Side-chain preferences of a nanobody modelled against a phage gp6-like head-tail connector protein

An arginine, set between two acidic residues in a surface loop, was the most distinctive residue of the site examined here. It belonged to the target, a phage gp6-like head-tail connector protein from Burkholderiaceae, in which this polar loop adjoined a helical surface bearing several nonpolar side chains. The binder was a nanobody (VHH) of 117 residues.

Target sequence: MSDLITLAQAKAQLRITDTDSDTELADLIMAASAIVVGYLKTEAAATYTAATVPAHIRTSVLLVLASLYEDREGANDPIGPAVQSLLMRDRDPALV

Starting nanobody: QLQLVESGGGLVQAGGSMRLSCAASGFTYSFSMGWHRQAPGKQRELVAKIFAGSTDYDDSVKGRFTISRDNTKNTVYLQMNSLKVEDTAVYYCAARVYYDGSWRDYWGQGTQVTVSS

Folding the sequences together gives this model.
Amino acid sequence: MSDLITLAQAKAQLRITDTDSDTELADLIMAASAIVVGYLKTEAAATYTAATVPAHIRTSVLLVLASLYEDREGANDPIGPAVQSLLMRDRDPALV
Amino acid sequence: QLQLVESGGGLVQAGGSMRLSCAASGFTYSFSMGWHRQAPGKQRELVAKIFAGSTDYDDSVKGRFTISRDNTKNTVYLQMNSLKVEDTAVYYCAARVYYDGSWRDYWGQGTQVTVSS
Repeated sequence: MSDLITLAQAKAQLRITDTDSDTELADLIMAASAIVVGYLKTEAAATYTAATVPAHIRTSVLLVLASLYEDREGANDPIGPAVQSLLMRDRDPALV
Repeated sequence: QLQLVESGGGLVQAGGSMRLSCAASGFTYSFSMGWHRQAPGKQRELVAKIFAGSTDYDDSVKGRFTISRDNTKNTVYLQMNSLKVEDTAVYYCAARVYYDGSWRDYWGQGTQVTVSS
């Protein structure tokens, strides 16, 4: 499974301009990508890369990343209503 | 299956050192990993946690214990230095994972650490 967003994209989403958080962001990028791919449960989603991922899925990963960045205890569901709406047409309900 | 496999516990003299390891198997990724301990007659308490390069420590172990994580092996370590008799407890590895639509907590079986004077 590949990361679905780049460090530059993550930093733009969070408005971070320095390198102090690069290690933290790399971990969060992996987490956010894995969460969205696991939510979709499709063979196509398992093959996406940062270069091939559709824009609405990339936006979903960015929203999940932002949620994880602000919720370090994992207290809230990172798949919120906006992400659910973006991914509704791509999710395979037969695998849920 | 999702499992946490602990190693490194045992008997040690006060002032000594010990390193615990915990490998997560069956996980593709864990959000956070850490160590808790339970002394006889007490509640289980957080000792140390690592999340996205950040660490949290219980005040009683700050400066003596160091948590670290190897993301390539999905393994967490606890280096325990300057051990005290009051550090005697069963130490449990824990991981928090987002899996199948929800946050899940997984626990190891625990490893005994006994500090003698």

Residues are numbered sequentially along each chain, without an antibody numbering scheme. All structures and outcomes below were computed, and no affinity was measured.

In the starting model, that arginine, Arg72, met the first two binding loops of the nanobody, CDR1 and CDR2, which also lay against the target's helix around Leu28 and Ala31. CDR3 followed the target's loop from Glu73 to Ile79. A script chose the replacements, and each mutant was built from and compared with the baseline, meaning the best design up to that point.

1. W103S replaced a CDR3 tryptophan that rested against the target's Leu68, Gly74 and Pro78 and hydrogen-bonded to the backbone of Gly74 and Asn76. Computed binding went down, and the baseline was kept. The mutant could not be placed reliably on the target. Serine was probably too small to cover the surface that the indole ring had spanned.

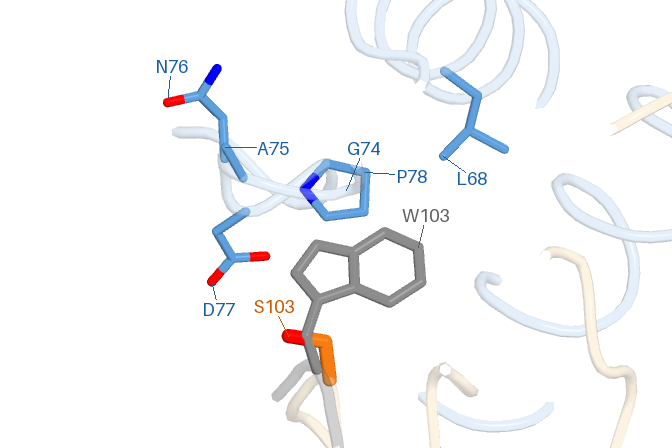
W103S laid onto the baseline pose, with the old side chain in gray, the new one in orange and target residues, including Leu68, Gly74 and Pro78, in blue. Each close-up shows one of several predicted models, with close polar atoms joined by dashes; the text goes by what most predictions agree on, which may be fewer bonds.

2. Y29L/G53Y altered a CDR1 tyrosine lying on the target's Met30 and Ala31, together with a CDR2 glycine that grazed Asp27. The pair was predicted to be harmful and was dropped. No dependable model of the complex emerged. Leucine may have covered the helix less well, or the new tyrosine may have crowded it, but the two effects could not be separated.

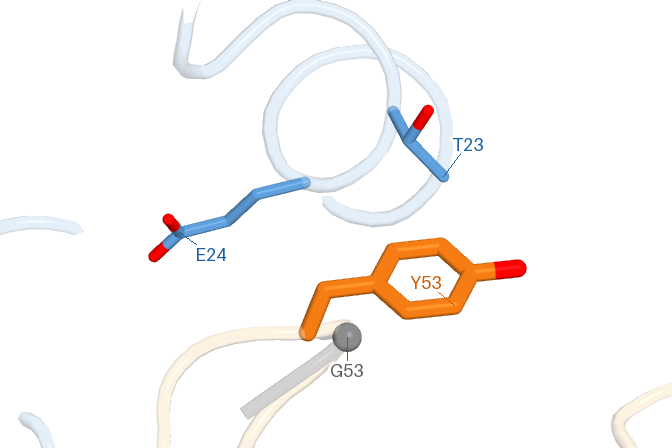
G53Y beside the target's Thr23 and Glu24.

3. Y98M/W103Q changed two aromatic residues of CDR3. Tyr98 had contacted the target's Ile35, Asp77, Pro78 and Ile79, with a hydrogen bond to Asp77, while Trp103 had covered Leu68, Gly74 and Pro78. Computed binding fell, so the baseline stood. The binding geometry became uncertain, plausibly because two flexible chains were poor substitutes for rigid rings around the target's Pro78.

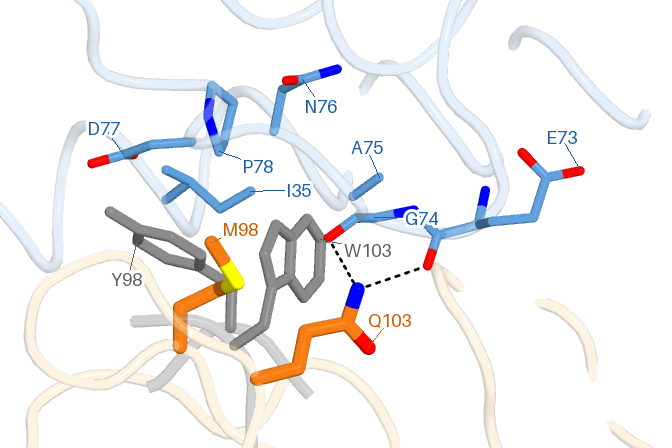
Y98M/W103Q with the target's Ile35 and the loop from Glu73 to Pro78.

4. G101L added a side chain to a CDR3 glycine that had only brushed the target's Asp77. The replacement was predicted to be harmless, leaving computed binding about level, and it was not adopted. Leu101 reached the target's Tyr39, but this added nonpolar contact apparently brought little net benefit in this baseline.

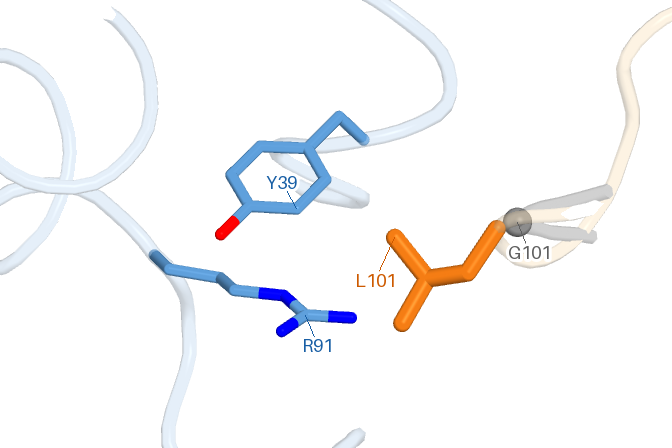
G101L near the target's Tyr39 and Arg91.

5. In F51D/D100Y, the residues replaced were Phe51 of CDR2, which sat against the target's Leu28 and Arg72, and Asp100 of CDR3, which formed a salt bridge with its Lys41. Computed binding went down and the mutant was discarded. Its position on the target was unresolved. Either a carboxylate beside a leucine or the removal of the ion pair could have been responsible.

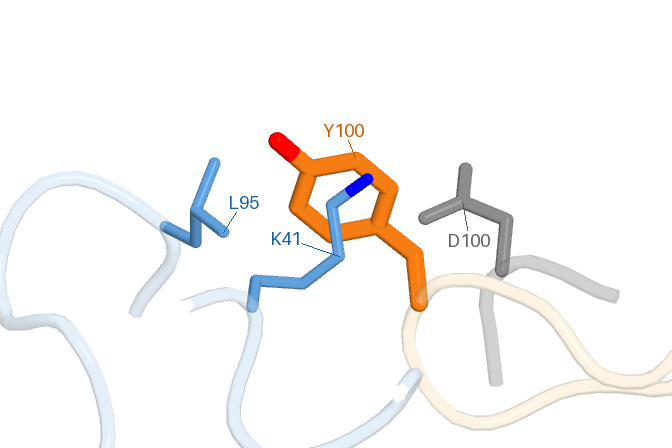
D100Y with the target's Lys41 and Leu95.

6. W103Y put a different aromatic residue in place of the tryptophan that bridged the target's Leu68 and the loop from Gly74 to Pro78. This was predicted to be harmful, and tryptophan stayed. No trustworthy contacts could be assigned to the tyrosine. Aromatic character alone seemed insufficient, suggesting that the size or hydrogen-bonding geometry of tryptophan mattered.

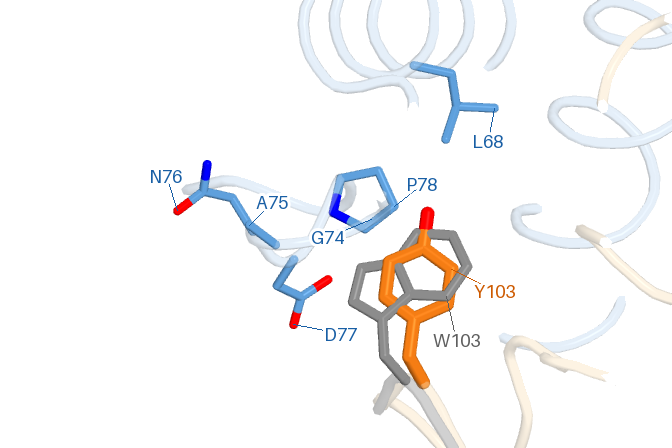
W103Y with the target's Leu68 and residues Gly74 to Pro78.

7. F51Q/W103H exchanged the binder's Phe51, a neighbour of the target's Leu28 and Arg72, and its Trp103, which lay over Leu68, Gly74 and Pro78. Computed binding declined, leaving the baseline unchanged. The prediction settled on no convincing arrangement. Both new residues were smaller and more polar, so lost nonpolar contact was a likely cause, although neither could be blamed individually.

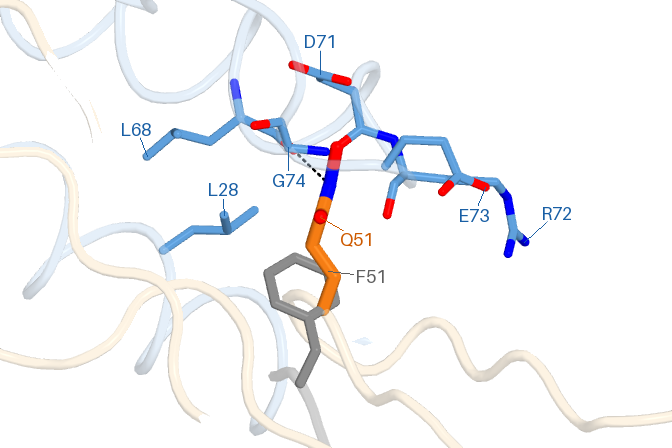
F51Q among the target's Leu28, Leu68 and Asp71 to Gly74.

8. D56N/R96G involved two binder residues facing the target's Glu73. Asp56 in CDR2 had held a like charge near it, and Arg96 in CDR3 had hydrogen-bonded to the backbone of Glu73 and Gly74. Together the replacements were predicted to be harmful, and neither was retained. The complex was not modelled with confidence. Any relief of repulsion by asparagine may have been outweighed by the loss of the arginine's hydrogen bonds or by the flexibility of glycine.

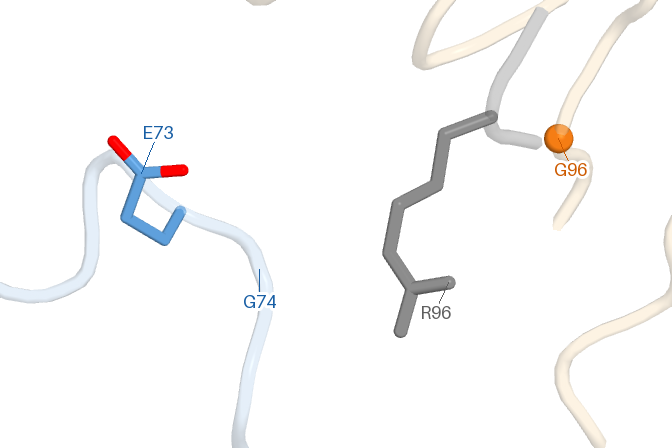
R96G opposite the target's Glu73 and Gly74.

9. F51Y added a hydroxyl to the CDR2 ring that touched the target's Leu28 and Arg72. Computed binding went up, and this mutant became the baseline. Tyr51 stayed against Arg72 but no longer engaged Leu28, while the binder's Tyr29 gained a contact with the target's Ala34. Tyrosine may have suited the position by keeping a flat face for the arginine while offering a polar edge to the charged loop.

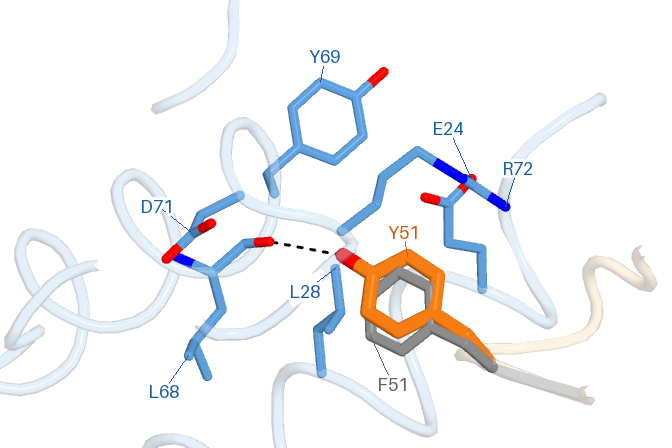
F51Y surrounded by target residues including Glu24, Leu28 and Arg72.

10. Y51E substituted glutamate for the newly installed tyrosine, which leaned on the target's Arg72. The replacement was predicted to be very harmful, so Tyr51 remained. The mutant had no well-defined placement. Although glutamate can pair with arginine, Arg72 was flanked by the target's Asp71 and Glu73, and the change probably sacrificed ring packing while bringing negative charge into an acidic neighbourhood.

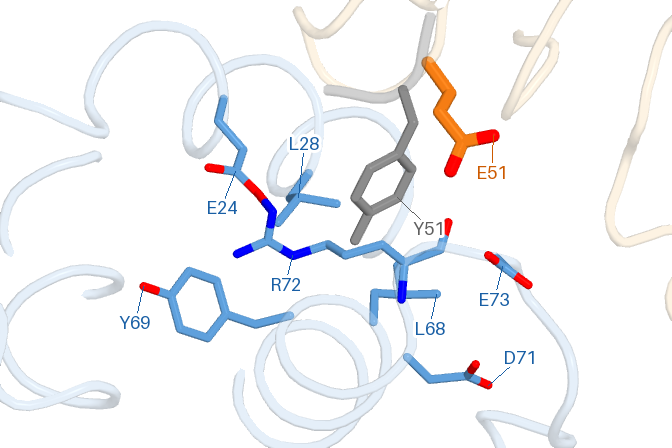
Y51E with target residues including Leu28, Asp71, Arg72 and Glu73.

11. F31Y modified a CDR1 phenylalanine in contact with the target's Leu68 and Arg72. It was predicted to be helpful and was carried forward. Tyr31 kept both contacts, reached the target's Ala31 and formed a hydrogen bond to the backbone of Arg72. Elsewhere, the binder's framework residue Asn71 came against Met30, and its Ala52 lost contact with Glu24. The gain probably came from adding a hydrogen bond without giving up the ring's packing.

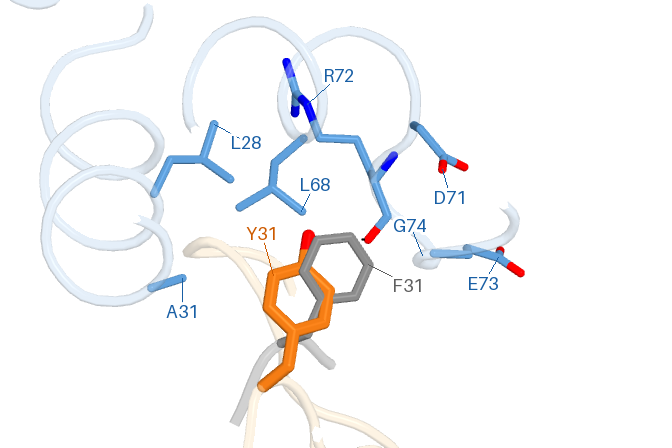
F31Y with target residues including Ala31, Leu68 and Arg72.

12. T28H/R96K combined a change at Thr28 of CDR1, which had no persistent partner on the target, with one at Arg96, which bonded to the backbone of the target's Glu73 and Gly74. Computed binding rose, and both replacements entered the baseline. His28 likewise made no stable contact, whereas Lys96 lay against Gly74 and hydrogen-bonded to its backbone. Lysine may have fitted the loop better while preserving the positive charge, but the contacts did not clearly explain the gain or assign it to either replacement.

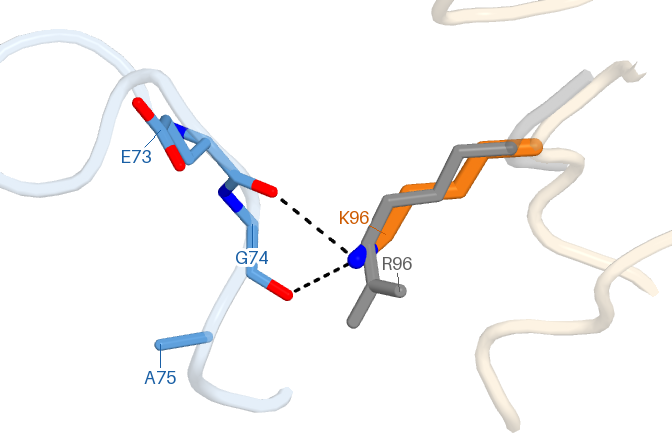
R96K next to the target's Glu73, Gly74 and Ala75.

13. Y29R placed arginine where the CDR1 tyrosine had covered the target's Met30, Ala31 and Ala34. Computed binding went down sharply, and the baseline was retained. Arg29 touched only Met30. The two alanines offered a shallow nonpolar patch, which presumably suited a broad ring better than a flexible, charged chain.

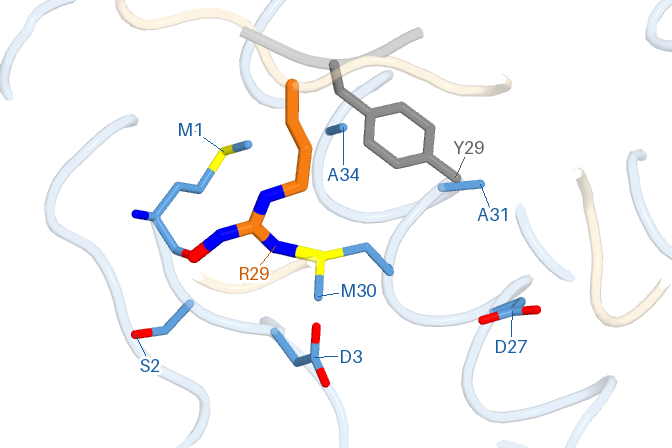
Y29R with target residues including Asp27, Met30, Ala31 and Ala34.

14. Y98I introduced a branched aliphatic residue in place of the CDR3 tyrosine that met the target's Ile35 and Asp77 to Ile79. The change was predicted to be strongly harmful and was rejected. No reliable complex was obtained. Hydrophobicity alone appeared inadequate, as isoleucine had neither the reach of the ring nor a hydroxyl to offer Asp77.

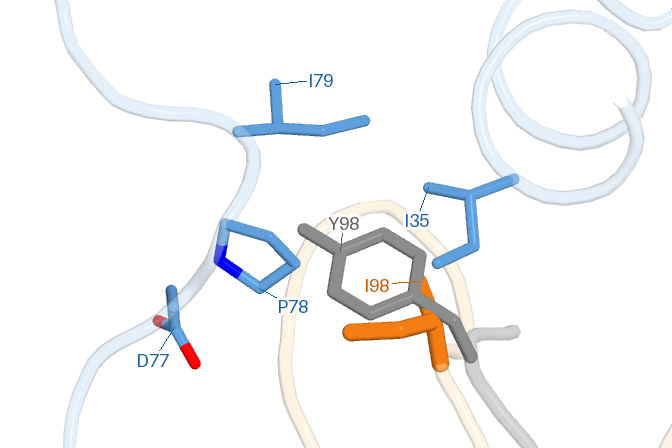
Y98I with the target's Ile35, Asp77, Pro78 and Ile79.

15. Y98K/W103H replaced both CDR3 rings that contacted the target's Pro78, the first also hydrogen-bonded to Asp77 and the second to the backbone of Gly74 and Asn76. A large fall in computed binding followed, and the baseline held. The new contacts could not be established. Any attraction between lysine and Asp77 seemingly failed to compensate for the altered packing, in keeping with the earlier single replacements at these positions.

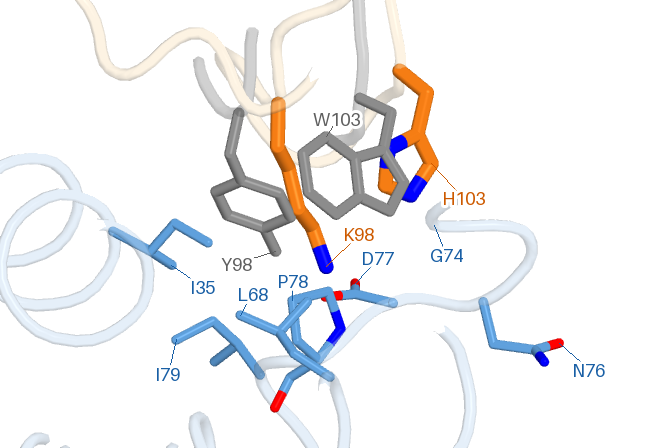
Y98K/W103H laid onto the baseline pose, with target residues including Ile35, Leu68, Asp77 and Pro78.

16. S30P/G101L changed Ser30 of CDR1, which lacked a consistent target contact, and Gly101 of CDR3, which only skimmed the target's Asp77. The pair was predicted to be helpful and gave a new baseline. Pro30 found no regular partner, while Leu101 settled against the target's Tyr39 and Ile79. The binder's His28 now contacted Met1, Ala34 and Val37, and its Tyr29 gave up Ala34. Proline may have shaped CDR1 so as to present His28 to the target. However, G101L had been neutral alone only in an earlier baseline, so the credit could not be given to proline with certainty.

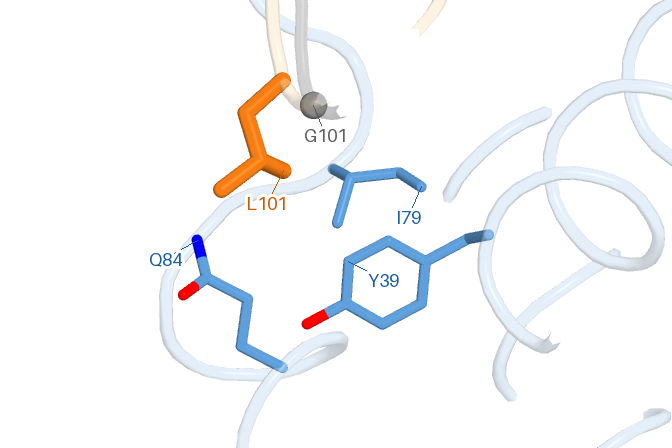
G101L with the target's Tyr39, Ile79 and Gln84.

17. H28T/G53K restored threonine at the CDR1 position touching the target's Met1, Ala34 and Val37, and put lysine at the CDR2 glycine lying at the fringe of its Thr23, Glu24 and Asp27. Computed binding dropped steeply, and the mutant was set aside. Its orientation on the target was uncertain. Loss of the histidine's contacts may have contributed, but earlier baselines had accommodated Thr28, so lysine may also have fitted poorly at position 53 despite the nearby acids.

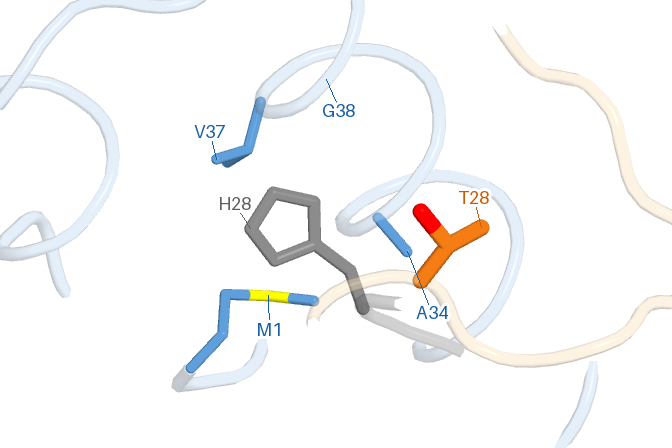
H28T with the target's Met1, Ala34, Val37 and Gly38.

The best design overall was mutant 16, which carried T28H/S30P/F31Y/F51Y/R96K/G101L relative to the start. Its computed binding was far better than that of the starting nanobody, and its interface was predicted with confidence.

Final nanobody: QLQLVESGGGLVQAGGSMRLSCAASGFHYPYSMGWHRQAPGKQRELVAKIYAGSTDYDDSVKGRFTISRDNTKNTVYLQMNSLKVEDTAVYYCAAKVYYDLSWRDYWGQGTQVTVSS

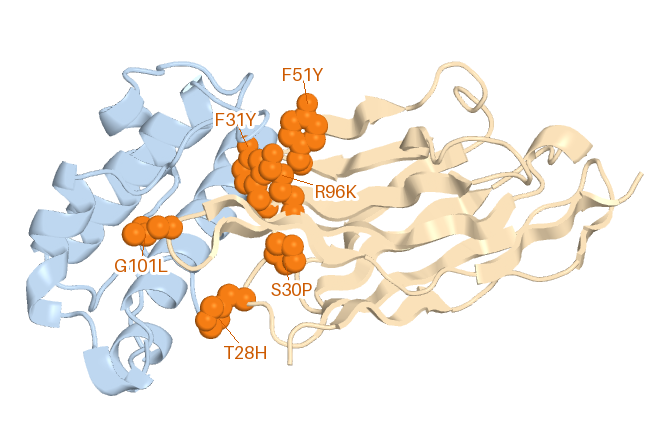
The whole final complex, with the target in pale blue, the binder in pale orange and the side chains that differ from the start as orange spheres.

Taken together, the predictions favoured a binder whose aromatic residues both covered the target and hydrogen-bonded to it. In CDR3, Tyr98 and Trp103 held the target's loop around Pro78, and no substitute tried at either position was tolerated. Around the target's Arg72, tyrosine was preferred to phenylalanine at binder positions 31 and 51, which in the final model bonded to the Arg72 backbone and to Glu73, respectively. The binder's Tyr29 covered Met30 and Ala31 on the helix and, in that model, also bonded to Asp27.

Around this core, the favoured design placed Lys96 against the backbone of the target's Glu73 and Gly74 and kept Asp100 paired with its Lys41. It extended the interface through His28 and Leu101 and carried Pro30 within CDR1, although the support for all these choices came from paired replacements. The predictions argued against shrinking Trp103, removing the ring at position 98, or putting arginine at 29 or an acid at 51. With less certainty, they also disfavoured glycine at 96 and a large side chain in place of Gly53.